The surface covered by this binder was a largely helical patch of a THUMP domain-containing protein from a Thermoprotei archaeon, where nonpolar side chains lay among charged ones. The binder was a 65-residue miniprotein with three helices. All structures and binding effects here were computed, and would need confirming by experiment.

Target sequence: MSHSPIYMVTVRPGREEKCLMDLRDAIFPLDREVRVERTEISGVLLIKSTLNFRSLVGLLVNKPIRHLMRVIKLEEVTNIGCYEDLLRKIRTKLPRDKNTAIEIELRGKSKSISSRLKLCIKEYFKDIRICGMKNADIVLLIEGIGSLLGYSIYSKDEYRLTRISSIYDEIIKRVLSKSGNLD

Starting binder: MSEEMKETVEAFKEAIVKFVNEGIEDPQEIFYESFKALGMDSHDALQILQALMDEIEEEKEEEEQ

The predicted pose of the binder on its target:
């Protein structure tokens, strides 16, 4: 049994309503039960959809949505007050024999747990090989969205796919540089 | 990476250059037109994107030398 995946999407602030409509229109043909909602955080939307992460990213690459920046699958979402229980669940999903990078981004009200969250990570994950992004096999993202707290665990390859807007710019820049069209 | 994928990645790069030279400025539109020109579905687009990201990472490592 599974829940419908929840995705956090970041867009340029001020473009939330247009991006919401564009996302719904793009996903609906493949998931008629898609729901896209604004959050209390500027530039942050939530998507509930049956599409898995790779399918959703492939769709959004192939049907561009202006001002879309990141797409992040949230494996579980809870209230910020439950961060200790969430960290215990996350710990059971992290392998001891792989290098893990941890990215934490807390927005709005969730900033209030920042220090405690980091202390609990240090205590609960003391047997995990924590490293910087360069050496990571696995990336743990912890996302705070007002009163909500969610996470995702990616292979490094999947993590790179979360950053749609930067992917486009970097690839074009490199391709043009090698062809002699840049500068 | 397979030889077929290498050929596809090179064709995609050529399409990017083509659309840039035609004056398309929006990066998302350049990618959309390039995938469309190659007849790529969402699954193929993801694989090409992954391959390009891998190639860029290798280039960055070589530049550190």
């Amino acid at each position: 049994m599974s829940h419908s995946p929840i995705y956090m999407v970041t867009v340029r602030p001020g473009r939330e309503e247009k991006c919401l409509m564009d996302l719904r229109d793009a996903i609906f043909p493949l998931d008629r039960e898609v729901r896209v909602e604004r959050t209390e955080i500027s530039g942050v939307l939530l998507i509930k959809s049956t599409l898995n992460f790779r399918s959703l990213v492939g769709l959004l690459v192939n049907k561009p949505i202006r001002h879309l920046m990141r797409v992040i699958k949230l494996e579980e979402v809870t209230n910020i007050g439950c961060y200790e229980d969430l960290l215990r669940k996350i710990r059971t999903k992290l392998p001891r024999d792989k290098n893990t990078a941890i990215e934490i981004e807390l927005r709005g009200k969730s900033k209030s747990i920042s220090s405690r969250l980091k202390l609990c990570i240090k205590e609960y994950f003391k047997d995990i090989r924590i490293c910087g992004m360069k050496n990571a096999d696995i990336v743990l993202l912890i996302e705070g969205i007002g009163s909500l707290l969610g996470y995702s665990i990616y292979s490094k390859d999947e993590y790179r796919l979360t950053r749609i807007s930067s992917i486009y710019d970097e690839i074009i820049k490199r391709v043009l540089s090698k062809s002699g069209n840049l500068d | 990476m397979s030889e077929e994928m290498k050929e596809t990645v090179e064709a995609f790069k050529e399409a990017i250059v083509k659309f840039v030279n035609e004056g398309i400025e929006d990066p998302q539109e350049i990618f959309y037109e390039s995938f469309k020109a190659l007849g790529m579905d969402s699954h193929d687009a993801l694989q090409i994107l992954q391959a390009l990201m891998d190639e860029i990472e290798e280039e960055k490592e070589e530049e550190e030398q």

Each mutant was made from the best design so far, called the parent, and compared with it. Mutated residues always belonged to the binder, and their contact partners to the target.

## Mutant 1: D26->E + I48->M

Loop residue D26 grazed the target's R66, while I48 in helix 3 had no lasting partner. The variant was predicted to engage the target far less strongly than the parent did. No reliable bound arrangement emerged, which the sparse original contacts did not explain.

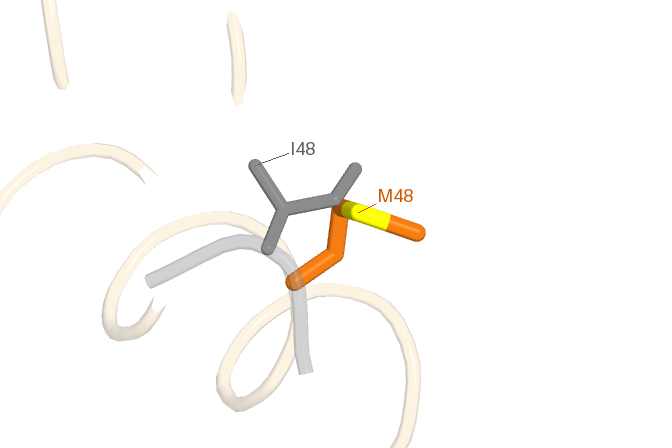
I48->M overlaid on the parent's pose, with the old side chain gray, the new one orange, and no target residue (otherwise blue) near enough to draw. Only one of the repeated predictions is pictured each time, with dashes for its possible hydrogen bonds; a bond that most other predictions lack is treated as absent in the text.

## Mutant 2: Y32->H + M53->L

Y32 in helix 2 rested on P64. M53 in helix 3 lay against R160 and I167, with a backbone hydrogen bond to R160. With both mutations in place, predicted binding was stronger, and this became the parent.

H32 kept P64 and added a hydrogen bond to the backbone of the target's N62. L53 lost its hydrogen bond but extended its packing to I171. Either the new polar contact or the wider nonpolar fit could have helped.

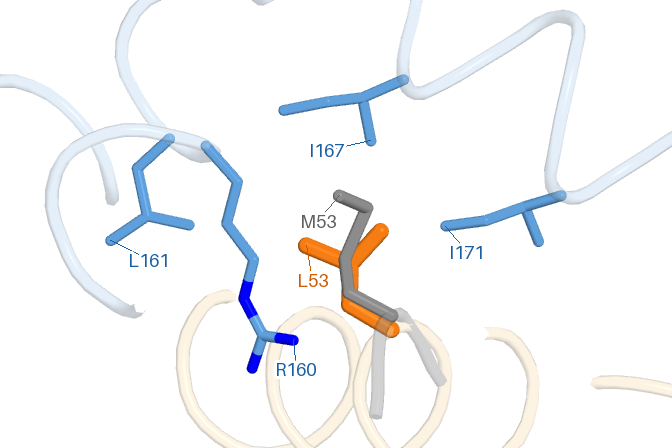
M53->L beside the target's R160, L161, I167 and I171.

## Mutant 3: L49->N + E63->A

In helix 3, L49 packed against L161 and I167, and E63 formed a salt bridge with R174. The variant's modelled grip was far looser than before.

N49 lay against I167 and I171, A63 had no steady partner, and the binder's Q50 lost its hydrogen bond to R54. Placing an amide among nonpolar groups and removing a charge pair were both plausible costs.

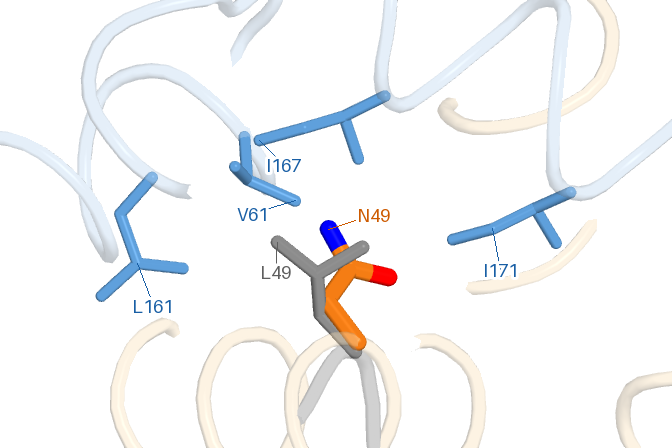
L49->N with the target's V61, L161, I167 and I171.

## Mutant 4: F31->E + K60->W

F31 in helix 2 nestled against Y168, I171 and I172. K60 in helix 3 paired with E170 and lay along the like-charged R174. This binder was expected to bind far less avidly than the parent.

It could not be placed with confidence. Glutamate probably suited the hydrophobic patch poorly, and tryptophan could not replace the salt bridge.

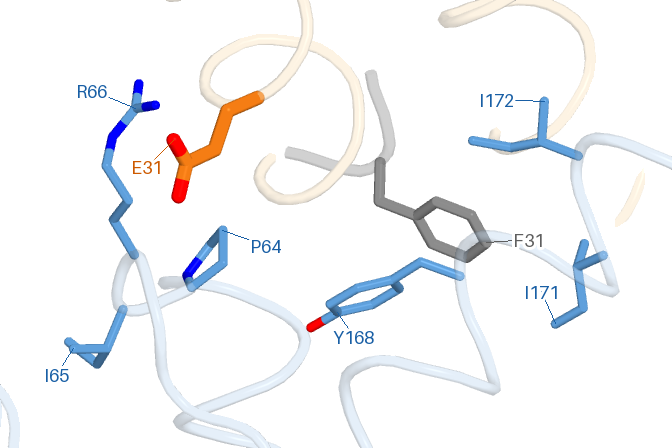
F31->E overlaid on the parent's pose, near the target's Y168, I171 and I172.

## Mutant 5: N21->H + L52->F

N21 in helix 1 brushed N181, and L52 in helix 3 touched I171. Under these mutations, predicted affinity moved downward.

H21 made no lasting contact. F52 reached both I171 and V175, but the binder's L53 lost I171, so the larger ring may have disturbed its neighbor's fit.

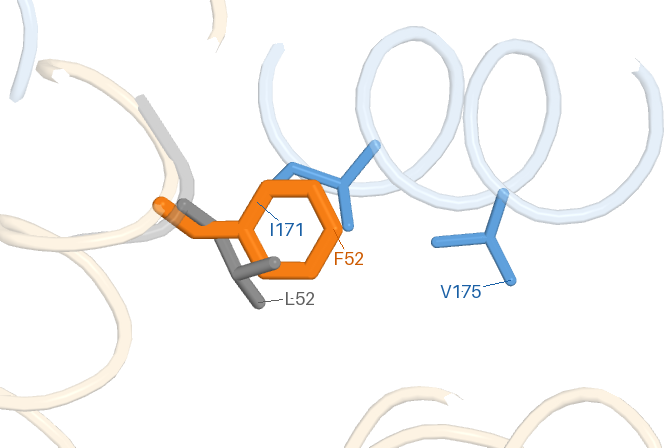
L52->F beside the target's I171 and V175.

## Mutant 6: F31->P + L53->M

F31 covered Y168, I171 and I172, while L53 met R160, I167 and I171. The variant was predicted to engage the target much less strongly than the parent did.

No dependable pose was found. Methionine had been accommodated in the starting design, so proline was the likelier cause: it removed the aromatic ring and could distort helix 2.

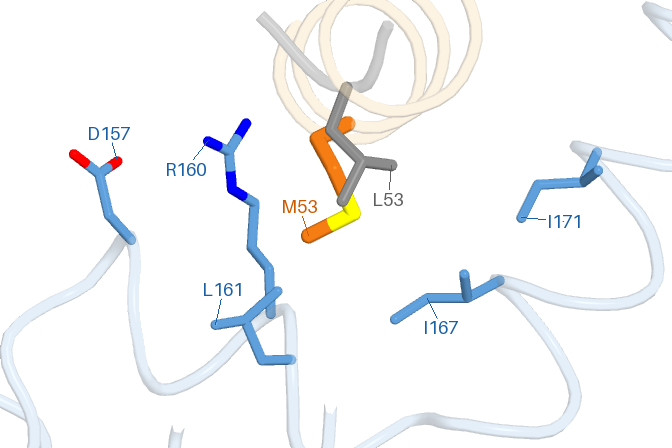
L53->M with the target's D157, R160, L161, I167 and I171.

## Mutant 7: D26->E + Q50->E

In this parent, D26 formed a salt bridge with R66, and Q50 in helix 3 hydrogen-bonded to R54. With the two glutamates in place, computed binding was stronger, and both were carried forward.

E26 preserved its bridge, while E50 turned a neutral hydrogen bond into a charge pair with R54, a plausible source of the gain. Elsewhere in the binder, Q28 gained I65 and R66, and L49 lost L161. The tolerance of E26 here cast suspicion on I48->M in the first mutant, although the parents differed.

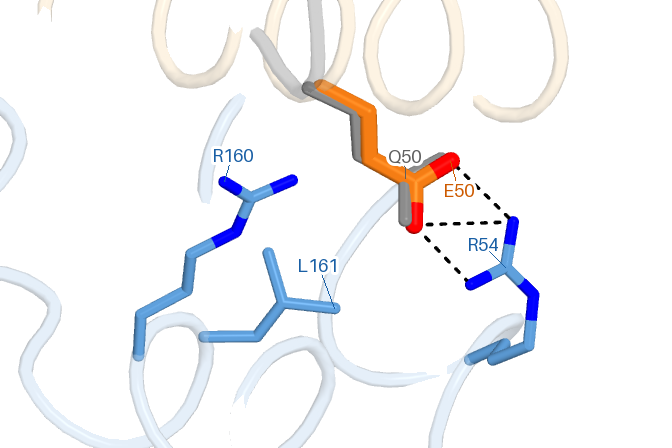
Q50->E beside the target's R54, R160 and L161.

## Mutant 8: Q28->L + F35->Y

In helix 2, Q28 lay against P64, I65, R66 and Y168, and F35 against V61 and N62. The variant's predicted grip was much looser than before.

Its position on the target was uncertain. Branched leucine may have fitted poorly beside the target's loop, or the tyrosine hydroxyl may have lacked room.

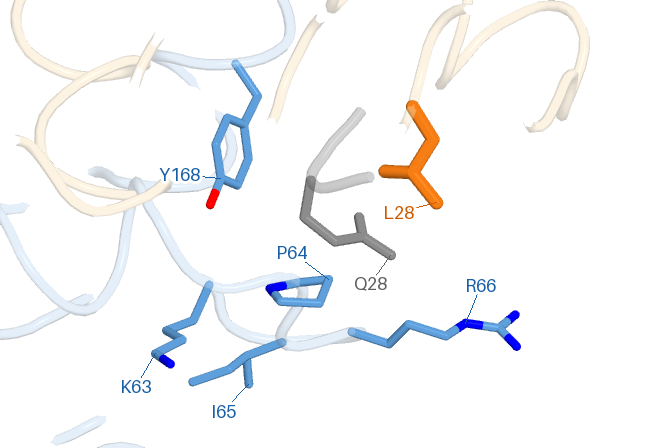
Q28->L overlaid on the parent's pose, near the target's K63 through R66 and Y168.

## Mutant 9: A45->L + E57->A

In helix 3, A45 touched N62, and E57 bridged to R160 while sitting near the like-charged D157. This binder was expected to bind much less avidly than the parent.

No convincing complex resulted. Leucine may have been too bulky where a methyl group already reached the target, and alanine gave up the salt bridge.

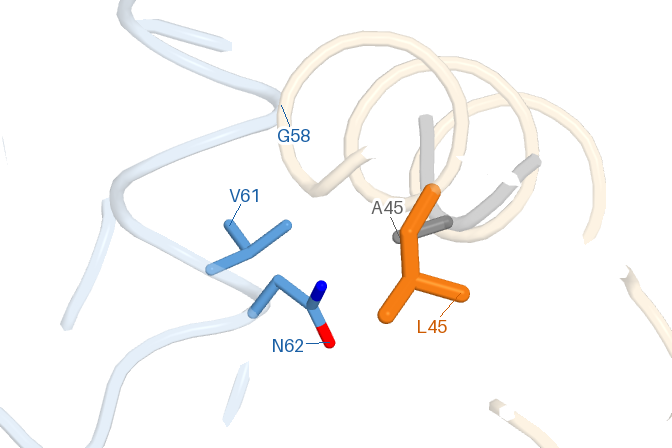
A45->L overlaid on the parent's pose, facing the target's G58, V61 and N62.

## Mutant 10: Q28->R + L49->A + E57->L

Q28 contacted P64 through R66 and Y168, L49 packed against V61 and I167, and E57 paired with R160. Under the three mutations, predicted affinity dropped steeply.

The binder had no trustworthy placement. Arginine could have been crowded or repelled near R66, alanine offered less nonpolar surface, and leucine could not pair with R160.

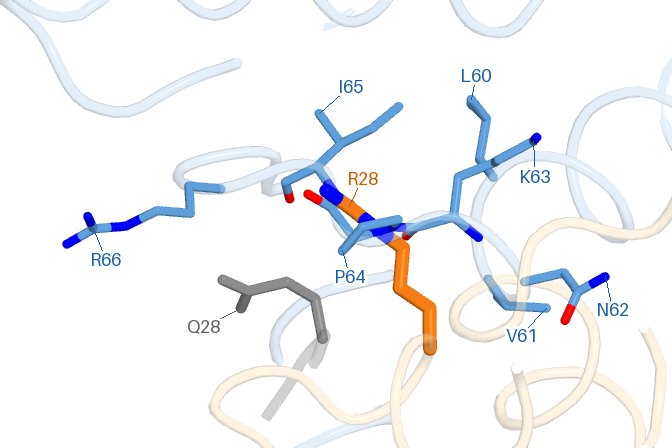
Q28->R overlaid on the parent's pose, beside the target's L60 through R66.

## Mutant 11: I16->F + I30->V + L52->F

One from each helix, I16, I30 and L52 touched V175, I172 and I171, respectively. The variant was predicted to engage the target far less strongly than the parent did.

F16 added I172 and F52 added V175, but the shorter V30 lost contact. The binder's K13, P27 and Q28 also each lost a partner. Two extra rings may have wedged the surfaces apart.

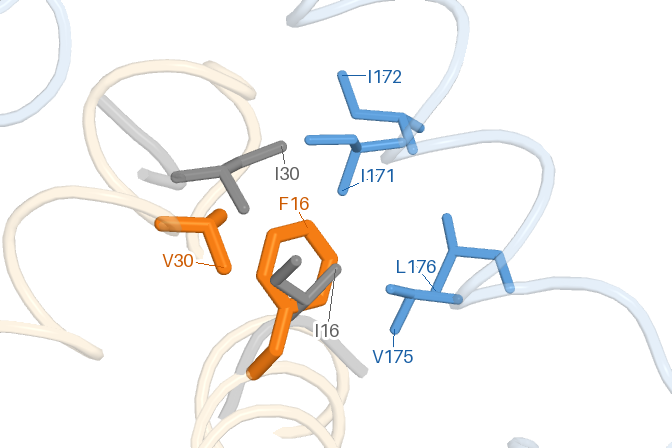
I16->F + I30->V with the target's I171, I172, V175 and L176.

## Mutant 12: E29->K + E59->P

E29 in helix 2 only skimmed P64, whereas E59 in helix 3 bridged to both R174 and K178. With these mutations in place, modelled binding was far weaker.

Neither new residue held a contact. The binder's K60 also lost its bridge to E170, and Q28 lost I65 and R66. Proline may have disrupted helix 3, while lysine brought positive charge toward an already basic loop.

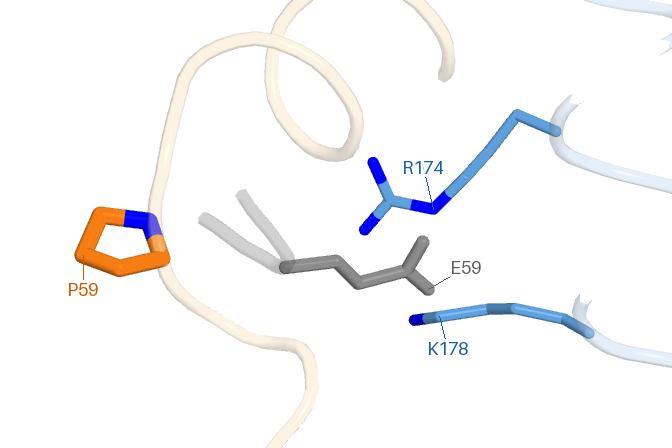
E59->P near the target's R174 and K178.

## Mutant 13: K13->D + E59->L

K13 in helix 1 leaned on V175, and E59 paired with R174 and K178. The variant's computed grip was far looser than before.

No clear binding mode appeared. Aspartate lacked lysine's long hydrocarbon stem for covering valine, and leucine lacked the charge for either bridge, so both may have contributed.

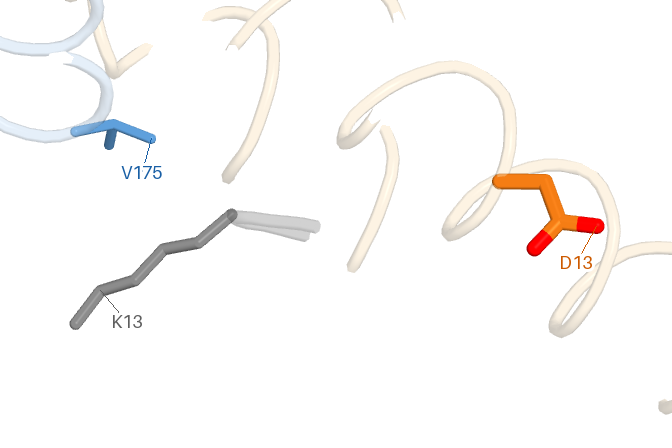
K13->D overlaid on the parent's pose, near the target's V175.

## Mutant 14: E50->P + I56->R

E50 paired with R54, while I56, further along helix 3, packed against E170, I171 and R174. This binder was expected to bind far less avidly than the parent.

The model settled on no reliable pose. Proline removed a charge pair and probably strained the helix, while arginine put positive charge beside R174.

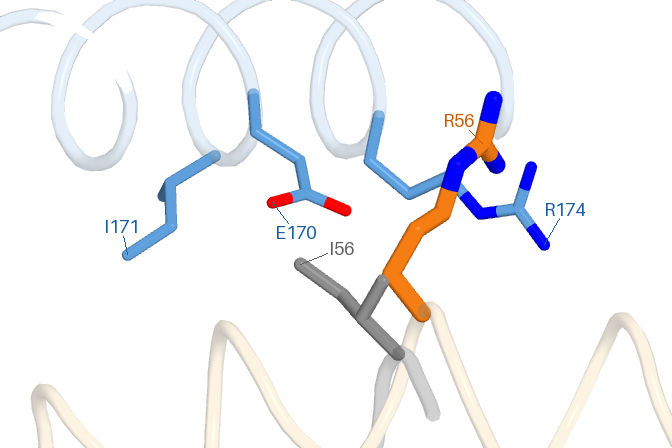
I56->R overlaid on the parent's pose, with the target's E170, I171 and R174.

## Mutant 15: F35->N + E50->S

F35 rested on V61 and N62, and E50 bridged to R54. Under these mutations, predicted affinity declined.

N35 only grazed its partners, and S50 had a backbone hydrogen bond to R160 instead of the bridge. The binder's Q28 lost I65 and R66. Both replacements were probably too short to maintain the earlier interactions.

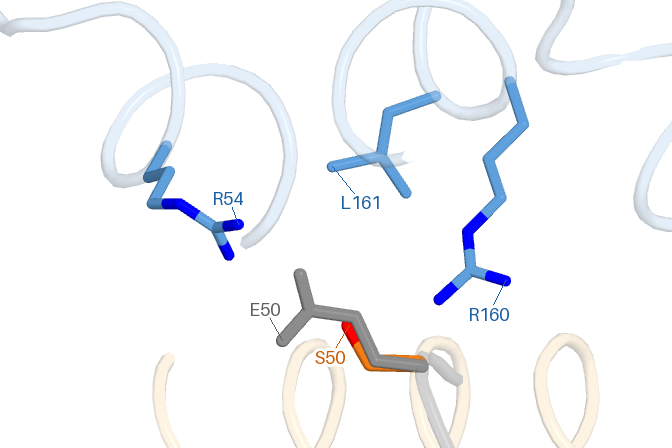
E50->S with the target's R54, R160 and L161.

## Mutant 16: Q28->S + S42->P + A45->S

Q28 lay against P64 through R66 and Y168. Early in helix 3, S42 touched G58 and A45 touched N62. The variant was predicted to engage the target more strongly than the parent did, and it was kept.

S28 retained only Y168, but P42 spread across G58, L59 and N62, and S45 hydrogen-bonded to N62. Elsewhere in the binder, E29 gained a bridge to R66, H32 reached K63, and M40 made a backbone hydrogen bond to N62, though F35 lost that partner. Small side chains may have let the surfaces settle closer, and proline generally suits the start of a helix.

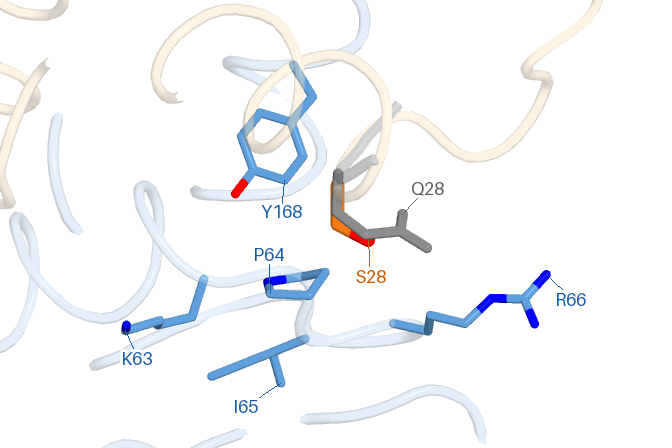
Q28->S beside the target's K63 through R66 and Y168.

## What the predictions favored

Mutant 16 was the best design overall, with a confidently modelled interface and far stronger predicted binding than the starting binder. It carried D26->E + Q28->S + Y32->H + S42->P + A45->S + Q50->E + M53->L.

Final binder: MSEEMKETVEAFKEAIVKFVNEGIEEPSEIFHESFKALGMDPHDSLQILEALLDEIEEEKEEEEQ

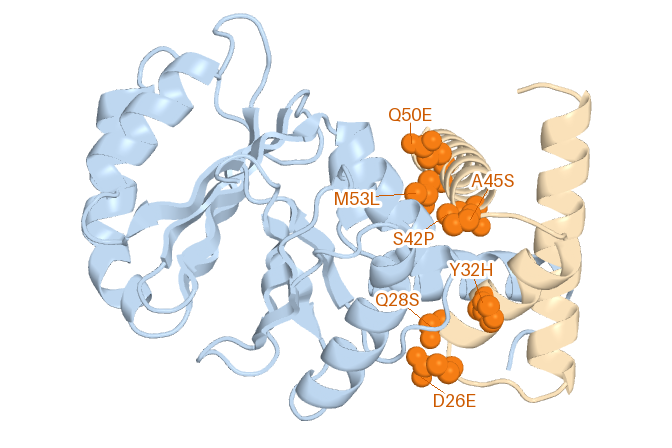
The final complex, with the target pale blue, the binder pale orange, and side chains changed from the start as orange spheres.

Because mutations always came in groups, individual preferences remained inferences. The predictions favored nonpolar cover for the target's I167, Y168, I171, I172 and V175, supplied by the binder's aromatic F31 and aliphatic I16, I30, L49, L52, L53 and I56, with F35 covering V61 nearby.

Around that core, they favored complementary charges: the binder's E29, E50 and D54 facing R66, R54 and R160, respectively, E59 and E63 facing R174, and K60 facing E170. Near the target's N62, the preferred design used compact P42 and hydrogen bonds from H32 and S45, with a small serine at position 28 beside Y168.

The changes to avoid, by these predictions, were polar or charged replacements in the core, extra bulk at binder positions 16, 45 and 52, loss of salt bridges, and proline beyond the start of a helix.